Our target is the chemotaxis protein methyltransferase from Gammaproteobacteria, possibly just one domain of it.

Target sequence: MSDSKGYEAFSEFLERHSGIALGPNKQYLVSSRLRSILRDTGVEDLGELLKLVERDVRGTLRSQIVDAMTTNETLWFRDTHPFEILRDRLLPEFVDSKVRQPLRIWSAACSTGQEPYSISMIIDQFKQRRPGALNGEKIIATDISSRVLADARAGEYAMLALGRGLDTQQLKQYFDQTSDGRWRVKQPIASRVEFRPLNLLESYSLLGQFHFVFCRNVLIYFSGDLKRQILLKIHQCLHPGGYLIVGASEAVNGLNDYFEMVHCRPGIIYRKR

Starting binder, 70 residues: REIPDPVLKMFFIARRFYRLAERGLLSDDNDDFAYILRRYRDLRRRNRDNRRYREFFEEFDFLIREARRR

Structure prediction before any mutation:
Amino acid sequence: MSDSKGYEAFSEFLERHSGIALGPNKQYLVSSRLRSILRDTGVEDLGELLKLVERDVRGTLRSQIVDAMTTNETLWFRDTHPFEILRDRLLPEFVDSKVRQPLRIWSAACSTGQEPYSISMIIDQFKQRRPGALNGEKIIATDISSRVLADARAGEYAMLALGRGLDTQQLKQYFDQTSDGRWRVKQPIASRVEFRPLNLLESYSLLGQFHFVFCRNVLIYFSGDLKRQILLKIHQCLHPGGYLIVGASEAVNGLNDYFEMVHCRPGIIYRKR
Amino acid sequence: REIPDPVLKMFFIARRFYRLAERGLLSDDNDDFAYILRRYRDLRRRNRDNRRYREFFEEFDFLIREARRR
């Protein structure tokens, strides 16, 4: 009949096994994330997929589906405004403050690397406009998934993935074509980024201190208590006067003693008190 | 170094598809979606034997089918 029933059943299944609550009209997202699983199992829709899951007594297919859906989907320059704020406010402010330490940025839950590489591209453009303004800058990019980090380190993307947020000039400037029709981030961009595994619920002590922390589109998956614990640990990893950037639909609530809301036109960021 | 014309067309098609998806406009009633599908079909027909483009065609064919199942 309609695939709507299959989507509803899948949404309930996913929430039960992952805590992710999908909204209406996300069939496209789910199909995109499950493409290889649907191909490998040979089923055409989510309802049939769920029937296979019920028959898989070892739970292997269930785990594959949950893993595919819990990996953060990223796109280049996601939500636009945080990268404009980085370019137009945060980088100029850092340089003008004459801090002697090299700029350190943390991209938390970086997935396949689009966020840290987008940050690196913004830094590259900034350095072209202000030669010599930054030296030794580094982006630490973390995710819980070692597999996702291996993909991020390779920095190779299919053309379809590049179409999510890049323009033609960025493609020409920052990527090289590979022999198999994919695209690899150029070395000057990739060299600023160091990828490390990290569970946000564990210790951050080995990461060091940061001037900016991007923790975007991941906090929505945590309970209020866990979200608070994560935000307080991020606070400890920020240099005095450092900034936290969260997702466009996320907020830092109940931590006014630790973070000051800073209104940017448009967008909001948070300064360490 | 110049980007081949079919690659530029694939990139254009991908960008326009995702912009429509973000706006909830992946519908046969939408003229922009129909235009993108026509451009894609022509591109695929002219380039279907090029192994370098196979991954894009397979991925995009799948996305089109899922967008139309509603």

Every structure and every binding outcome here is computed; none has been measured.

Trial 1 makes one replacement in the starting design, Y18H, and the result is expected to bind about as well as before, so the starting design remains the working design. Position 18 is on the binder's first helix, where Y18 lies against the target's L160 and R164. H18 keeps both contacts, adds G163, and its side chain hydrogen-bonds to the backbone of L160. Both side chains are aromatic rings with some polar character, which may be why the exchange is nearly neutral.

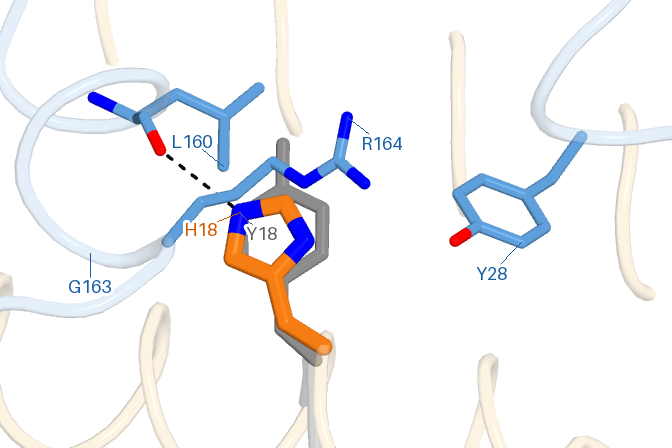
Close-up of Y18H, with the old side chain in gray, the new one in orange and target residues Y28, L160, G163 and R164 in blue. Only one of the repeated predictions is pictured each time, with dashes for its possible hydrogen bonds; the text counts only contacts that most of the models share.

Trial 2 is R52L, again alone, and it is a better predicted binder than the starting design. It becomes the working design. Residue 52 is in the loop leading into the binder's third helix. R52 hydrogen-bonds to the backbone of the target's T178 and S179; L52 gives that up and rests on D180 and G181 instead. Around it, M10 gains a contact with M159, while I3 loses W183 and A14 loses L160. My inference is that a compact nonpolar side chain suits this spot better than a long charged one.

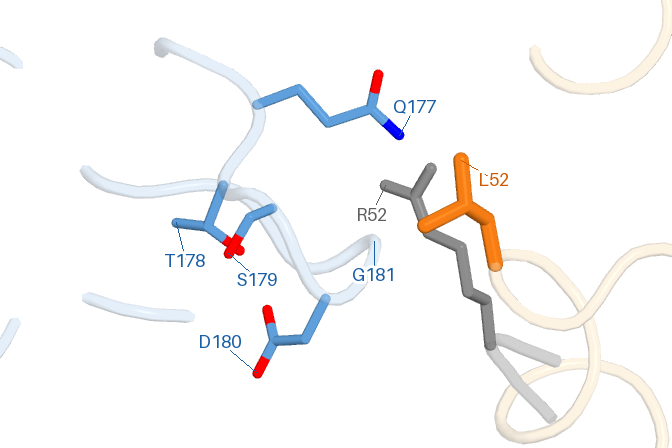
Close-up of R52L, with target residues Q177, T178, S179, D180 and G181.

Trial 3 pairs R15H with F56W, and the pair is a far poorer predicted binder; the working design stands. In that design R15, on the first helix, packs against G163 and D167 and hydrogen-bonds to the backbone of L166. F56, on the third helix, covers M159 and L160. With both replaced, the model no longer settles on a reliable placement, so there are no new contacts to read. Histidine is shorter than arginine and tryptophan bulkier than phenylalanine, and either change could be the trouble. The pair can't tell us which.

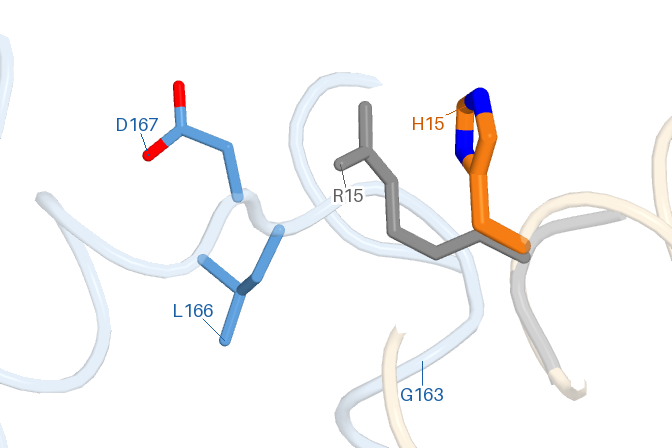
Close-up of R15H, the variant laid onto the earlier design's pose, with target residues G163, L166 and D167.

Trial 4 combines R1E/V7A/F60L/F62Y, and the predicted binding hardly moves, so the working design is kept. R1, in the opening loop, sits near the target's K186, a like charge; E1 removes that clash but finds no lasting partner. A7 only grazes M159 and W183, where V7 packs on them, and L60 only grazes L160, where F60 packs on it. Y62 loses the contact F62 has with R35. A14 regains L160. Small gains and losses may be cancelling here, though the four changes can't be separated.

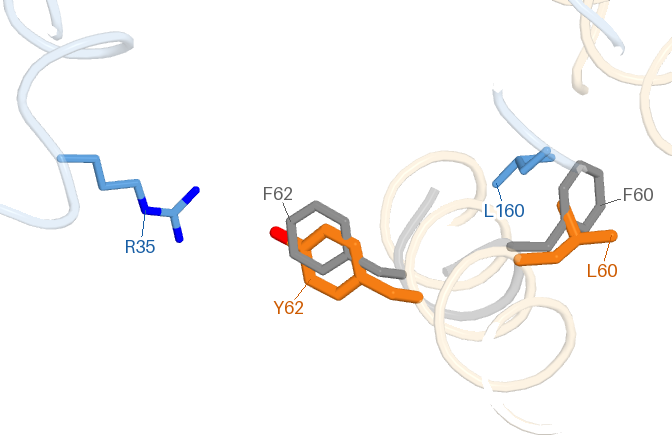
Close-up of F62Y and F60L, with target residues R35 and L160.

Trial 5 returns to position 62, on the third helix, with F62E alone. This one is expected to enhance affinity, and it is the new working design. The contacts don't account for the gain: F62 packs on the target's R35, and E62 has no steady contact with the target at all. What we can say is that the phenylalanine's contact with R35 looks dispensable, which also fits the neutral result with tyrosine.

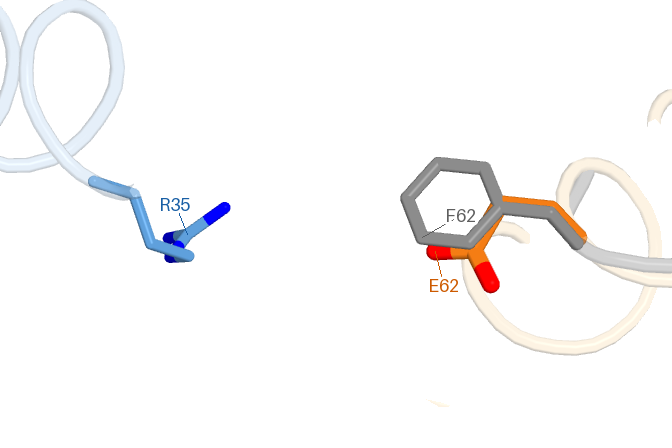
Close-up of F62E, with target residue R35.

Trial 6 brings four replacements, R1S/I3L/M10A/Y18H, and together they make a better predicted binder. All four are carried forward. In the opening loop, L3 keeps I3's contacts with L171 and K172 and also reaches W183, while S1, like R1, merely brushes K172. On the first helix, A10 touches M159 more lightly than M10 does. H18 again hydrogen-bonds to the backbone of L160 and packs on G163 and R164. A14 regains L160, E55 now packs on R182, and L52 lets go of D180. Y18H is about neutral by itself in trial 1, so the gain may lie with the other changes or with the combination.

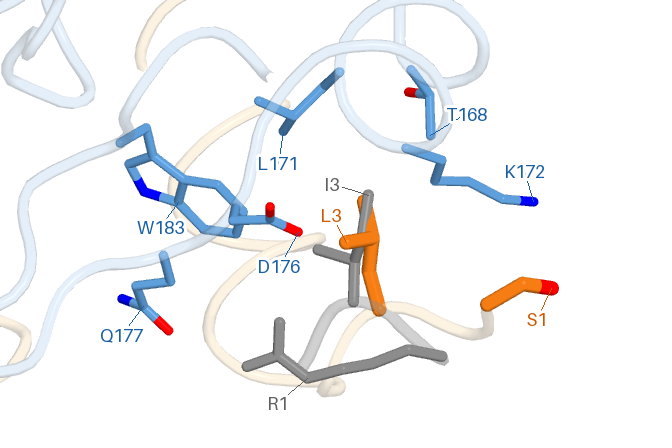
Close-up of I3L and R1S, with target residues T168, L171, K172, D176, Q177 and W183.

Trial 7 is A10G/F56L, and it is a far poorer predicted binder, so the working design is unchanged. G10 brushes M159 just as A10 does. L56 still packs on M159 but loses L160, and L52 loses G181. Leucine lacks the broad, flat ring of phenylalanine, which may matter at 56. Glycine also tends to loosen a helix, so position 10 can't be cleared.

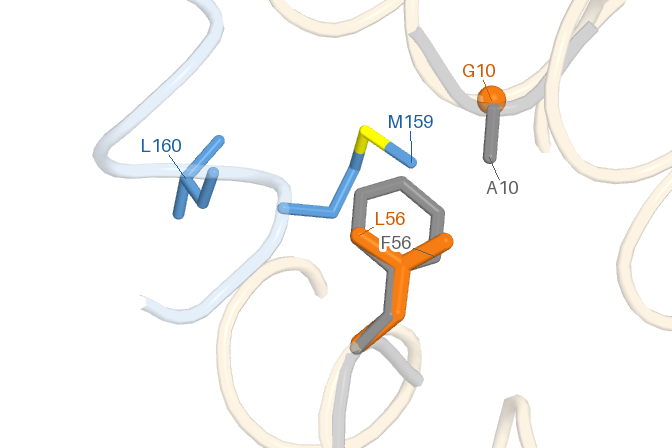
Close-up of F56L and A10G, with target residues M159 and L160.

Trial 8 takes F11N/R51E/E59Y/L63M together, and the outcome is a far poorer predicted binder. Nothing is carried forward. F11, on the first helix, has the widest reach of any binder side chain, touching M159, L162, G163, L166, D167, T168 and L171. L63 packs on L160 from the third helix, while R51 and E59 are only marginal. The variant has no dependable modelled placement. A small polar asparagine in a largely greasy pocket is a likely culprit, but the other three changes remain possible contributors.

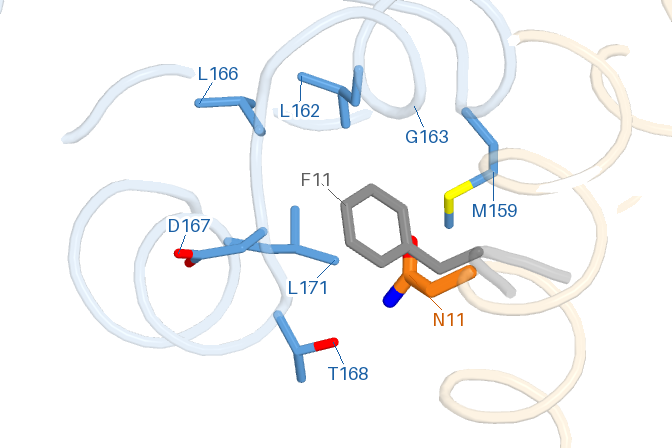
Close-up of F11N, the variant laid onto the earlier design's pose, with target residues M159, L162, G163, L166, D167, T168 and L171.

Trial 9 is the single replacement E22D, and predicted affinity stays about level; the working design keeps its glutamate. E22, on the first helix, just grazes the target's L75. D22, one carbon shorter, forms a salt bridge with R164. A new salt bridge sounds like a gain, but pulling charges away from water has a cost, and here the two may balance.

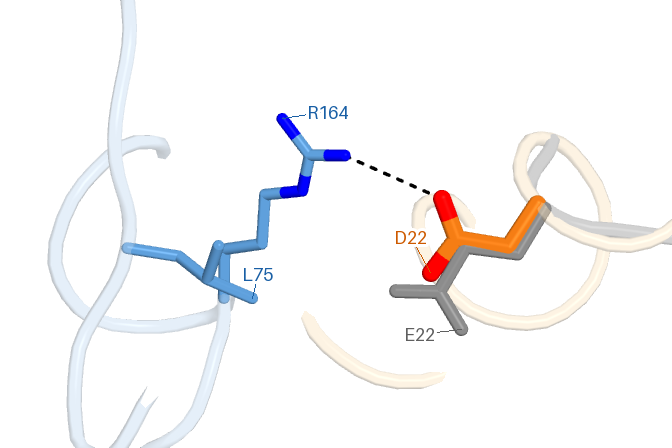
Close-up of E22D, with target residues L75 and R164.

Trial 10 changes A14S/H18R/E55V/L63Y, and it is expected to reduce affinity greatly. The working design holds. There, A14 and L63 pack on L160, H18 bonds to that residue's backbone and lies beside R164, and E55 makes a salt bridge with R182. The variant gives no trustworthy placement. On charge alone, R18 would face the like charge of R164, and V55 can't pair with R182, but the four changes are not separated.

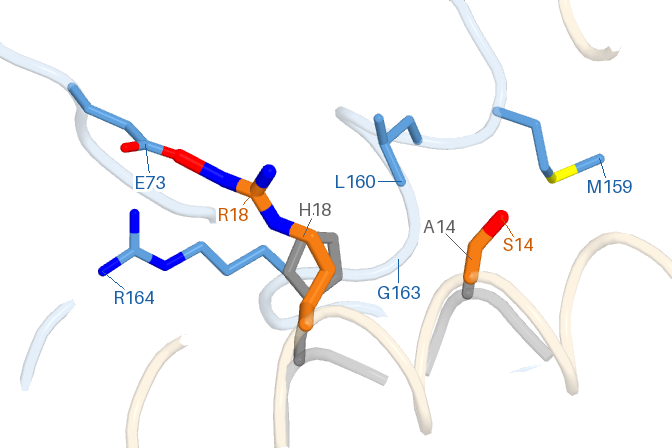
Close-up of H18R and A14S, with target residues E73, M159, L160, G163 and R164.

Trial 11 tests the loop again with L52A alone, and it is a poorer predicted binder, so leucine stays. L52 packs on G181; A52 only skims Q177, D180 and G181. The simplest reading is size: alanine is too small to fill the space leucine occupies.

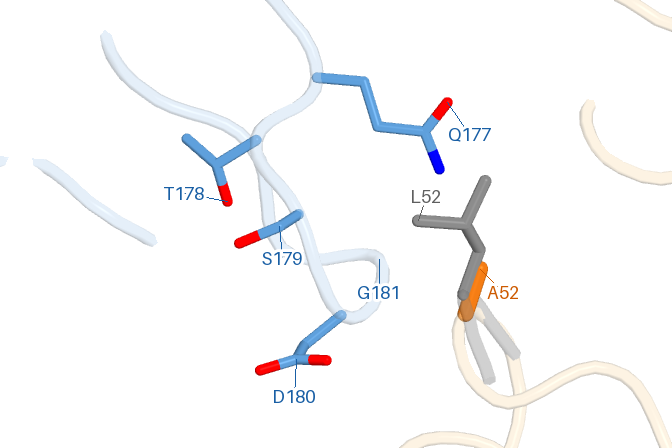
Close-up of L52A, with target residues Q177, T178, S179, D180 and G181.

Trial 12 combines R15H/L52T/E55I/F56V, and the prediction is far poorer binding. The working design is retained. At stake are R15's contacts with G163, L166 and D167, L52's with G181, the E55 salt bridge with R182, and F56's cover over M159 and L160. None can be traced in the variant, whose placement is unreliable. I55, like V55 before it, has no charge to offer R182, though again no single change can be blamed.

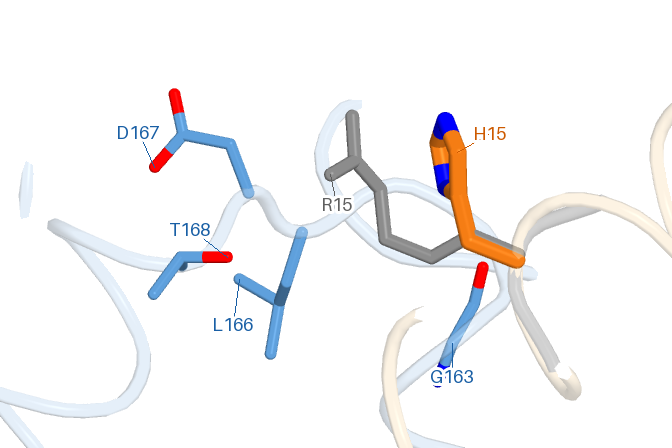
Close-up of R15H, the variant laid onto the earlier design's pose, with target residues G163, L166, D167 and T168.

Trial 13 pairs V7A with H18W, and the pair is a better predicted binder. It becomes the working design. A7 still packs on W183, as V7 does. W18 keeps the hydrogen bond to the backbone of L160 and packs on L160 and R164, giving up G163. Tryptophan's larger aromatic surface against L160 is a reasonable explanation, but V7A comes along with it and may share the credit.

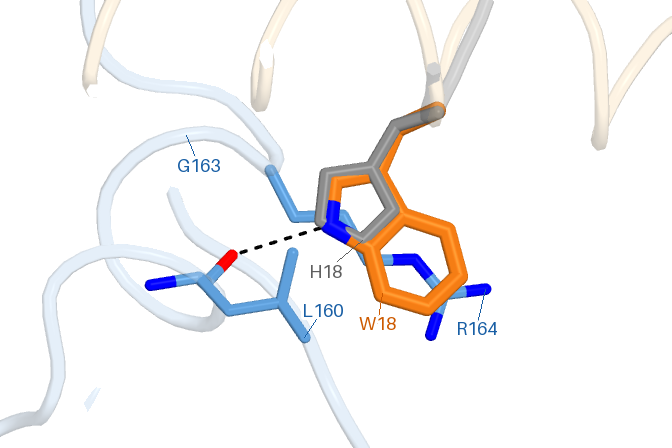
Close-up of H18W, with target residues L160, G163 and R164.

Trial 14 is L3Y/F11W/L52I/Y53D, and it is a far poorer predicted binder; the working design stays put. L3 packs on L171, K172 and W183, F11 fills its wide pocket, L52 sits on G181, and Y53 only brushes Q177. The variant has no reliable modelled position. Tryptophan may be too large for the space F11 fills, but the other changes could matter as much.

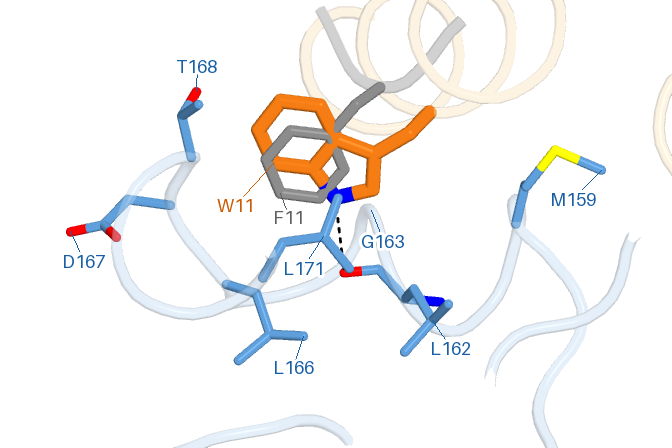
Close-up of F11W, with target residues M159, L162, G163, L166, D167, T168 and L171.

The overall best is therefore the design from trial 13, predicted to bind far better than the start. It differs by R1S/I3L/V7A/M10A/Y18W/R52L/F62E.

Final binder: SELPDPALKAFFIARRFWRLAERGLLSDDNDDFAYILRRYRDLRRRNRDNRLYREFFEEFDELIREARRR

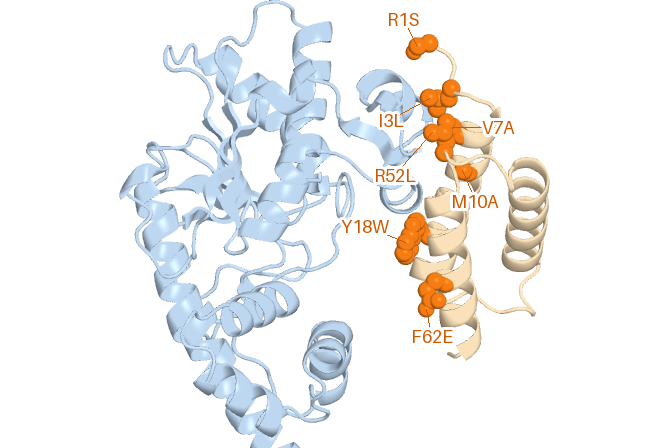
The whole final complex, target in pale blue and binder in pale orange, with the side chains that differ from the start as orange spheres.

So what does this target want? The predictions favor a greasy binder face with a few well-placed charges. F11 is its center, and both asparagine and tryptophan there appear in variants that fail badly in the model. F56 covers M159 and L160, and tryptophan, leucine and valine all sit in much poorer combinations. F60 and L63 add to the cover on L160, though leucine at 60 seems tolerable. Position 18 favors an aromatic ring that also hydrogen-bonds to L160's backbone, with tryptophan in the best design.

At the edge, leucine at 3 and a small alanine at 7 meet W183. Leucine at 52 has the clearest support: on its own it beats arginine, and alanine on its own is poorer. Keep an acid at 55 for R182 and arginine at 15 for G163, L166 and D167; their replacements appear only in much poorer groups, so that advice is tentative. Position 62 needs no contact, and glutamate is favored over phenylalanine there. Avoid shrinking L52, and be wary of changing several core contacts at once.